# Fitting a nanobody to a charged face of a thioredoxin-like fold

Charged side chains are comfortable in water, so a binder that covers them must replace the interactions they lose. That is the problem posed by this site on a thioredoxin-like fold domain-containing protein from Candidatus Saccharibacteria, where aspartates and glutamates are scattered among other polar and nonpolar residues across strands, helices and loops.

Target sequence: MRAVVVYKEHSDHAREVTQYLDDFHRQTGKEIEQVDPDTRDGAAFCQVYDIVEYPTIIALDDDGRLLQQWRGTPLPLIDEVSYYV

Starting nanobody: EVQLVESGGGLVQPGGSLRLSCAASGFTFRRYYMSWVRQAPGKGLEWIGRIGGRGTTDYNPSLKSLVTISRDNSKNTLYLQMNSLRAEDTATYYCAREGFGSGALAYWGQGTTVTVSS

This is the structural model for those sequences.
Amino acid sequence: MRAVVVYKEHSDHAREVTQYLDDFHRQTGKEIEQVDPDTRDGAAFCQVYDIVEYPTIIALDDDGRLLQQWRGTPLPLIDEVSYYV
Amino acid sequence: EVQLVESGGGLVQPGGSLRLSCAASGFTFRRYYMSWVRQAPGKGLEWIGRIGGRGTTDYNPSLKSLVTISRDNSKNTLYLQMNSLRAEDTATYYCAREGFGSGALAYWGQGTTVTVSS
Repeated sequence: MRAVVVYKEHSDHAREVTQYLDDFHRQTGKEIEQVDPDTRDGAAFCQVYDIVEYPTIIALDDDGRLLQQWRGTPLPLIDEVSYYV
Repeated sequence: EVQLVESGGGLVQPGGSLRLSCAASGFTFRRYYMSWVRQAPGKGLEWIGRIGGRGTTDYNPSLKSLVTISRDNSKNTLYLQMNSLRAEDTATYYCAREGFGSGALAYWGQGTTVTVSS
């Protein structure tokens, strides 16, 4: 299992997301993979998972199947996401 | 354009140590998991491990005691420290940035060759 956060590097929500990622790592010792939808690779990822709202966190199994999704703000509790990491 | 350039390979004696470097450019380095893989002569690719932008590491269990992956985000540089090297560690070593959702290596360098010989 792994978690992915989709957010735009140059956006009003980027600082909230980067602070969340810092807190997540500090509290859990784990990391969430980051995707920028404004890149070619990131846009392709968003098409596969139908991600159209930012920020969005998704949890995936080892086969890439969607297990959970949290759209928009507020970002979910760290304990909720860390379960999937 | 994404570019990854490995360096630091060479000849080393058994029991020795070596640190490899990977210079990254063309992307926001600190956002991405970076990986090391190797390929021994006549063999397939072997995944060594990866490191997240905040330093979280994940290693191939069979290599975990021999290697340490680190990064310096201020220098856009990825490192692989190898210790207690043996002849079977002779390989070409590649750094890579993993692709999203596919699990495949999307971008990788030309490699640097390490030869472990008496």

Every structure here is modeled, and every verdict on binding is a prediction drawn from those models, with nothing measured. Residues are numbered sequentially along each chain, not by an antibody scheme.

At the start, the nanobody's first binding loop, CDR1, meets the target around Tyr7, Glu9 and Glu33. CDR2 gathers around target Glu31, and CDR3 reaches the helix carrying target Asp41 and Phe45. Changes are always made to the binder, and each variant is built on and compared with the best design so far, called the template.

## 1. Arg54→Trp

Arg54 in CDR2 forms a salt bridge with target Asp22 and lies against target Leu21, His25 and Glu31. The binder bearing Trp54 is predicted to underperform the template. Tryptophan covers similar ground and hydrogen-bonds to Asp22, but a neutral ring probably cannot make up for the lost charge pair.

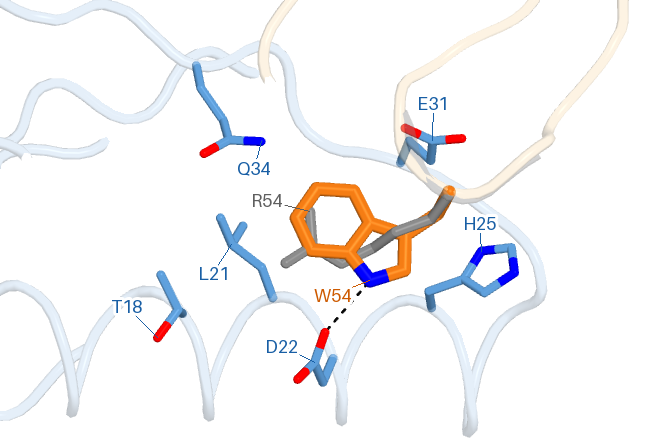
Arg54→Trp, with the old side chain gray, the new one orange, and target residues including Asp22, His25 and Glu31 blue. Throughout, dashed lines are the polar contacts of just the one model drawn; the text counts only contacts that most of the models share.

## 2. Gly103→Phe/Ala104→Glu

Neither of the original CDR3 residues keeps a steady hold on the target. According to the prediction, this variant binds about as well as the template, which is retained. Phe103 reaches target Val48, while Glu104 finds no lasting partner. Both changes could be neutral, or their effects could cancel.

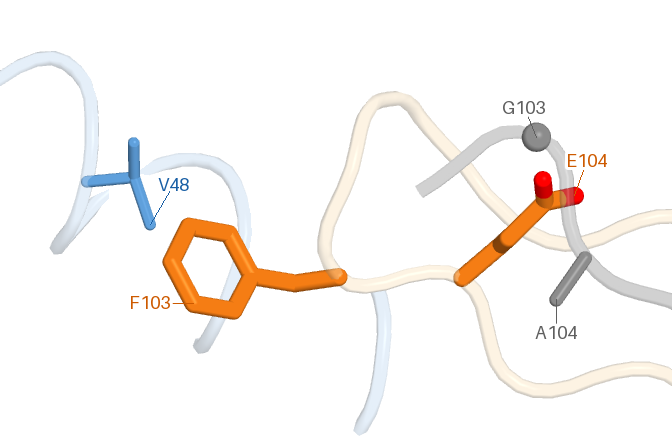
Gly103→Phe/Ala104→Glu near target Val48, with the old binder superimposed on the new pose.

## 3. Ala104→Glu

Ala104, which has no stable target contact, now changes alone. Placed in the template, glutamate shifts predicted binding favorably, and the change is carried forward. Glu104 makes no stable contact either, so the contacts do not explain the gain. The comparison does suggest that Phe103 offsets this benefit in variant 2.

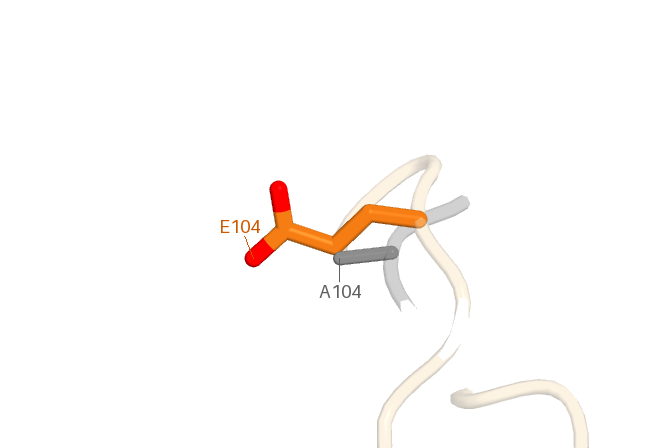
Ala104→Glu, with no target residue near enough to be drawn.

## 4. Gly53→Met

Gly53 in CDR2 hydrogen-bonds through its backbone to target Glu31. The methionine variant is expected to show weaker binding than the template. The bond survives and Met53 meets target Glu33 and Gln34, but binder Arg31 loses its packing against target Tyr7 and Gln34. A side chain here may crowd its neighbors.

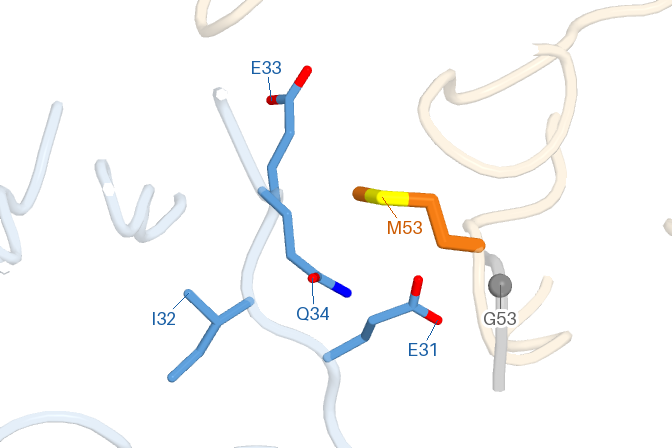
Gly53→Met beside target Glu31, Ile32, Glu33 and Gln34.

## 5. Tyr33→Pro

Binder Tyr33 in CDR1 rests against target Glu31 and Glu33. The binder bearing proline is predicted to fall far short of the template. Pro33 has no sustained contact with the target. Losing the ring probably leaves a gap, and proline, which is rigid and lacks a backbone NH, may also distort the loop.

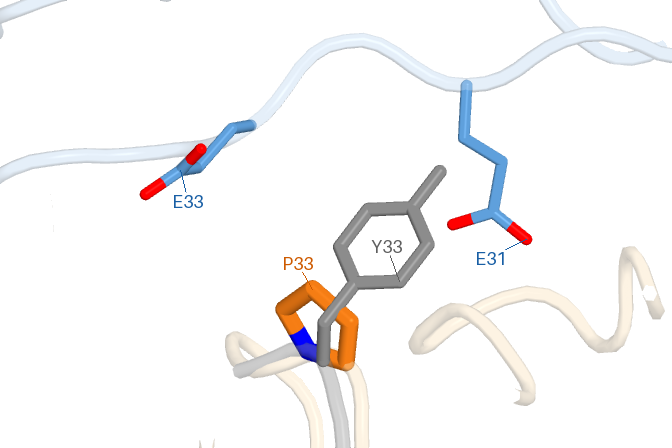
Tyr33→Pro beside target Glu31 and Glu33.

## 6. Gly52→Arg

Gly52 in CDR2 only grazes target Glu31. According to the prediction, the arginine variant binds better than the template, and so replaces it. Arg52 lies against Glu31, binder Tyr32 gains a hydrogen bond to target Asp41, and binder Arg31 gains one to target Gln34, though some other contacts lapse. Added packing and positive charge near an acid plausibly help, even without a salt bridge.

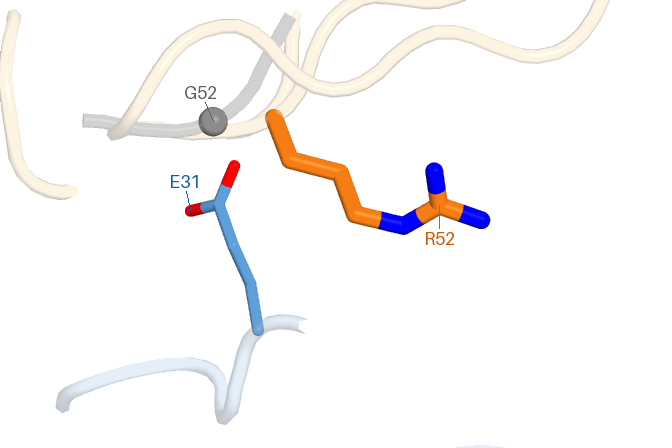
Gly52→Arg next to target Glu31.

## 7. Gly101→Trp

The backbone of Gly101 in CDR3 hydrogen-bonds to target Glu33. Tryptophan at this position shifts predicted binding sharply for the worse. Its ring reaches target Phe45, Val48 and Tyr49, but the backbone bond disappears, as does the bond from binder Tyr32 to target Asp41. The new hydrophobic contact apparently comes at the cost of unseating the loop.

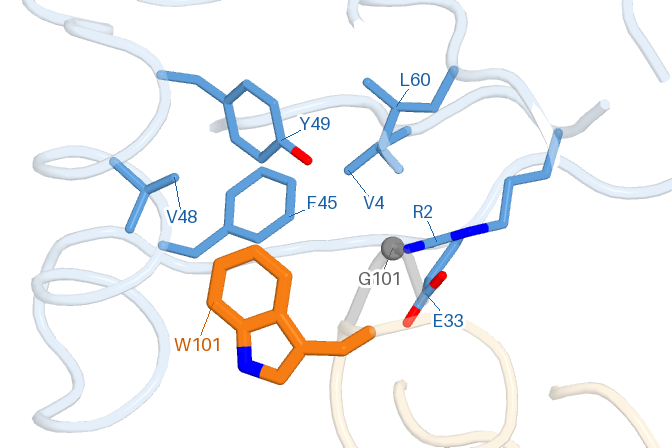
Gly101→Trp among target residues including Glu33, Phe45, Val48 and Tyr49.

## 8. Phe100→Arg

Phe100 in CDR3 nestles among target Glu33, Val35, Asp41 and Phe45. The arginine variant is expected to bind far more weakly than the template. Arg100 forms a salt bridge with Glu33, hydrogen-bonds to the backbone of target Gln34 and still touches Val35, but loses Asp41 and Phe45. Despite the nearby acids, this spot seems to need nonpolar packing more than an opposite charge.

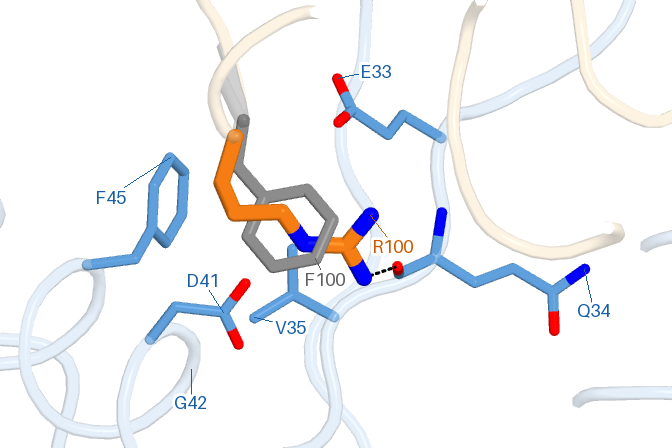
Phe100→Arg among target residues including Glu33, Val35, Asp41 and Phe45.

## 9. Arg31→Thr/Tyr32→Lys

In CDR1, Arg31 pairs with target Glu9 and hydrogen-bonds to target Tyr7 and Gln34, while Tyr32 bonds to target Asp41. The binder bearing both changes is predicted to underperform the template by a wide margin. It cannot be placed reliably on the target, so its contacts are unknown. Loss of this polar network is a likely cause, but neither change can be blamed alone.

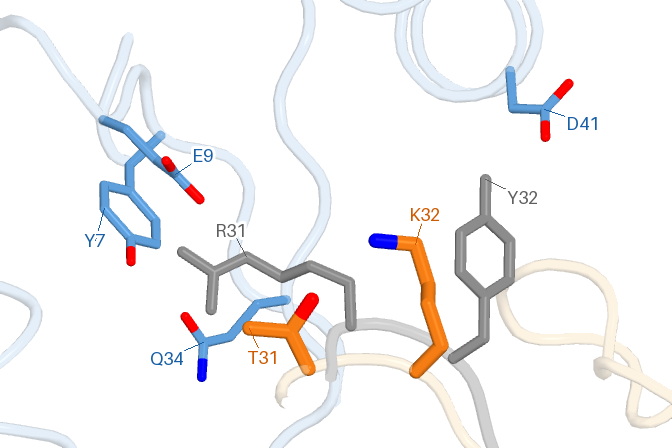
Arg31→Thr/Tyr32→Lys with target Tyr7, Glu9, Gln34 and Asp41.

## 10. Tyr32→Asn

Here only binder Tyr32, the hydrogen-bond partner of target Asp41, is replaced. According to the prediction, the variant binds worse than the template. Asn32 makes no consistent contact, probably because it is too short to span the gap. Binder Tyr107 picks up a bond to Asp41, which apparently does not compensate.

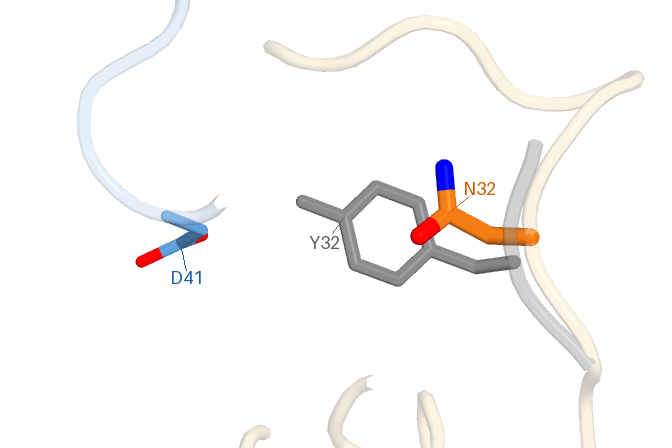
Tyr32→Asn near target Asp41.

## 11. Phe100→Lys

The ring of binder Phe100 spans from Glu33 and Val35 on the target's strand to Asp41 and Phe45 on its helix. Lysine, placed in the template, shifts modeled binding very unfavorably. Lys100 keeps the strand contacts and bonds to the backbone of target Gln34, but lets go of the helix. As with arginine, a flexible charged chain seems a poor substitute for a flat ring.

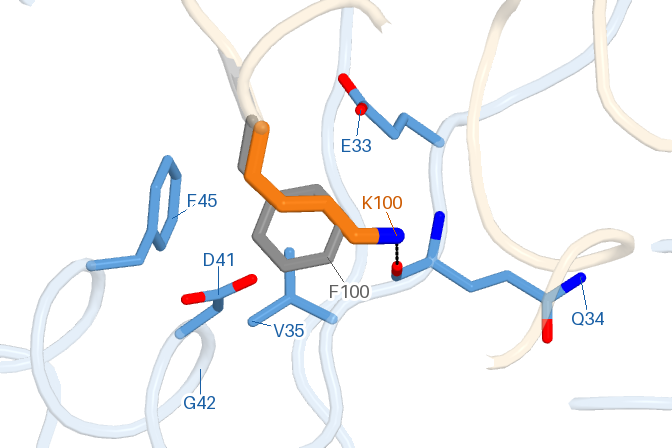
Phe100→Lys with target residues including Glu33, Gln34, Val35 and Phe45.

## 12. Phe100→Gln/Gly101→Asp

Binder Phe100 sits against target Val35 and Phe45, among others, and neighboring Gly101 bonds to target Glu33. This variant is expected to show much weaker binding than the template. No trustworthy arrangement of the complex emerges. Removing the ring and adding an acid near Glu33 could each hurt, but their effects cannot be separated here.

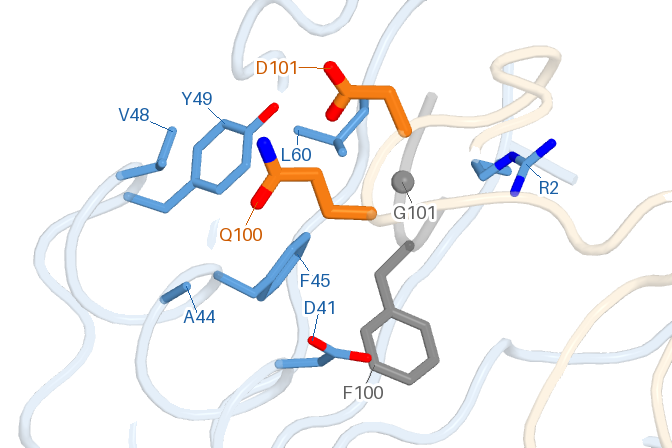
Phe100→Gln/Gly101→Asp overlaid on the template's pose, near target residues including Arg2, Asp41 and Phe45.

## 13. Thr56→His

Thr56 in CDR2 touches target Glu31 and hydrogen-bonds to it through both backbone and hydroxyl. The binder bearing histidine is predicted to perform far below the template. His56 bonds instead to the backbone of target Gly29, and binder Arg52 and Gly55 also lose their contacts with Glu31. The bulkier ring probably pries open the loop that cradles this glutamate.

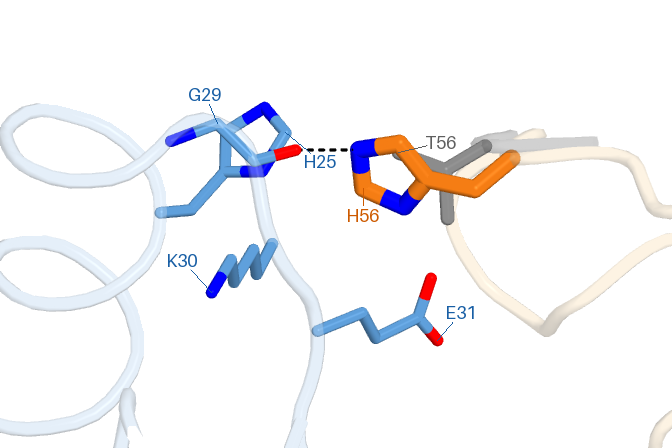
Thr56→His beside target His25, Gly29, Lys30 and Glu31.

## 14. Gly53→Asp

Binder Gly53 contributes a backbone hydrogen bond to the cradle around target Glu31. According to the prediction, the aspartate variant binds less well than the template. The bond remains and nothing else shifts, so the contacts offer no explanation. Charge repulsion is possible, but since neutral methionine also loses ground, the turn may simply favor glycine.

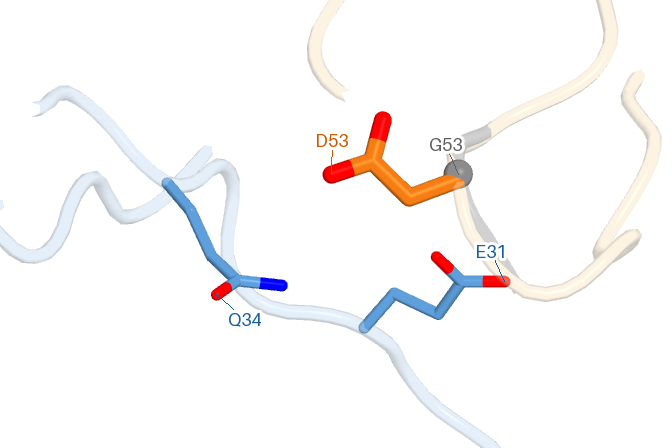
Gly53→Asp near target Glu31 and Gln34.

## 15. Arg54→Tyr/Thr56→Ser

Binder Arg54 forms the salt bridge to target Asp22, and binder Thr56 grips target Glu31. Together, these changes shift predicted binding unfavorably. Tyr54 offers Asp22 a neutral hydrogen bond, while Ser56 keeps threonine's hydrogen bonds but not its packing. The lost charge pair echoes variant 1, although the missing methyl group may also contribute.

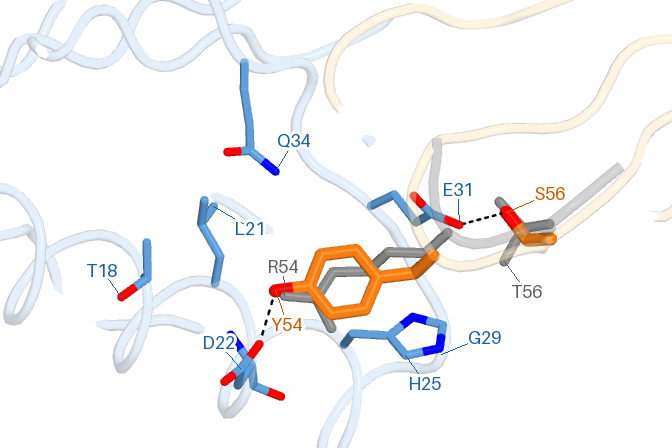
Arg54→Tyr/Thr56→Ser with target residues including Asp22, His25 and Glu31.

## 16. Gly99→Ser/Gly103→Tyr

Both CDR3 glycines brush target Arg2, and Gly99 also skims target Glu33. The variant is expected to show stronger binding than the template, and both changes are kept. Ser99 remains at the margin, whereas Tyr103 lies against target Arg2 and Asp62 and hydrogen-bonds to the latter. These contacts may account for the gain, but serine could also help by stiffening the loop, so the credit belongs to the pair.

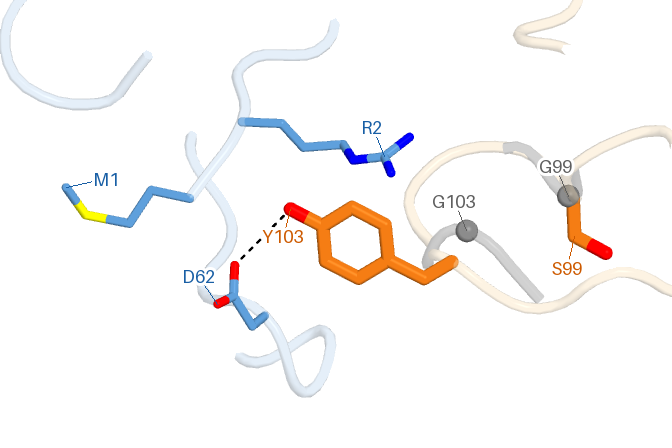
Gly99→Ser/Gly103→Tyr near target Met1, Arg2 and Asp62.

## 17. Tyr103→Phe

This change removes only the hydroxyl through which binder Tyr103 bonds to target Asp62. The binder bearing Phe103 is predicted to underperform the template. The ring still meets target Arg2 and Asp62, but the bond is gone, and binder Arg31 loses its bonds to target Tyr7 and Gln34. The hydroxyl thus appears useful, perhaps partly by steadying the whole pose.

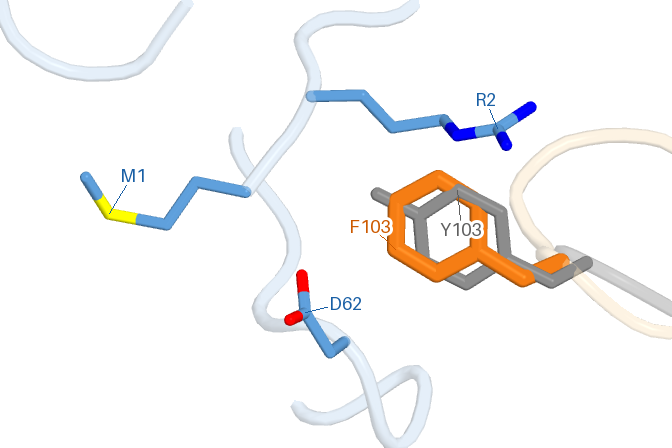
Tyr103→Phe beside target Met1, Arg2 and Asp62.

## 18. Ser102→Tyr

Ser102 in CDR3 makes a backbone hydrogen bond to target Arg2. According to the prediction, the tyrosine variant binds worse than the template. Tyr102 hardly reaches Arg2, and neighboring Tyr103 loses its bond to target Asp62. The extra bulk probably pushes this stretch of loop out of position.

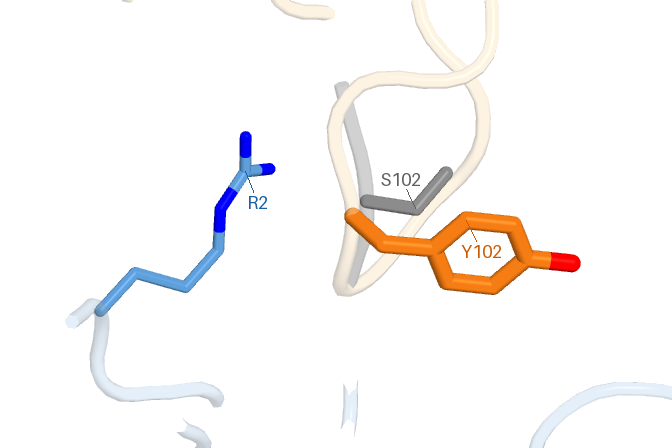
Ser102→Tyr near target Arg2.

## 19. Phe100→Ser

Binder Phe100 still occupies the space among target Glu33, Val35, Asp41 and Phe45. Serine, placed in the template, causes a large drop in predicted binding. Ser100 makes only glancing contact with these residues, and CDR1 rearranges its bonds. Long charged replacements and a small polar one all fare badly, which points to lost ring packing as the shared cause.

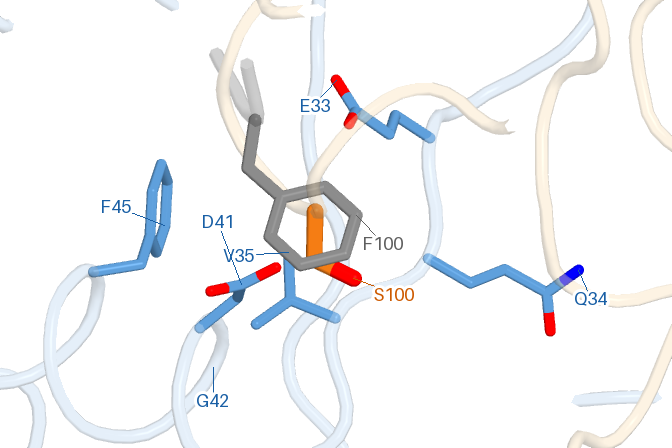
Phe100→Ser among target residues including Glu33, Val35, Asp41 and Phe45.

## The resulting design

The best design is variant 16, which carries Gly52→Arg/Gly99→Ser/Gly103→Tyr/Ala104→Glu. It is predicted to bind far better than the starting nanobody, and its interface is modeled with confidence.

Final sequence: EVQLVESGGGLVQPGGSLRLSCAASGFTFRRYYMSWVRQAPGKGLEWIGRIRGRGTTDYNPSLKSLVTISRDNSKNTLYLQMNSLRAEDTATYYCARESFGSYELAYWGQGTTVTVSS

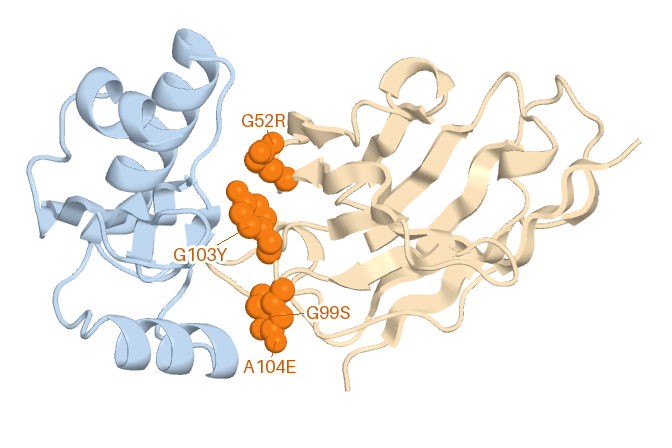
The final complex, with the target pale blue, the binder pale orange, and side chains that differ from the start as orange spheres.

## What this target wants from a binder

The predictions favor an aromatic anchor surrounded by well-placed polar contacts. In CDR3, that means phenylalanine at 100 against target Val35 and Phe45, small residues at 101 and 102 whose backbones can reach target Glu33 and Arg2, and tyrosine at 103 for target Asp62. Glutamate at 104 is favored for reasons the contacts do not reveal, and serine at 99 is untested alone.

In CDR2, the models prefer a close fit around target Glu31, with arginine at 52, glycine at 53 and threonine at 56, plus arginine at 54 to pair with target Asp22. In CDR1, they favor tyrosine at 32 to reach target Asp41 and tyrosine at 33 to lie against target Glu33. Binder Arg31 also looks worth keeping for target Glu9, though it is never changed alone.

The predictions argue against polar or charged replacements for the anchor, proline at 33, and added bulk at 53, 56, 101 or 102, where the binder's backbone does much of the bonding. A new contact should always be weighed against those it displaces.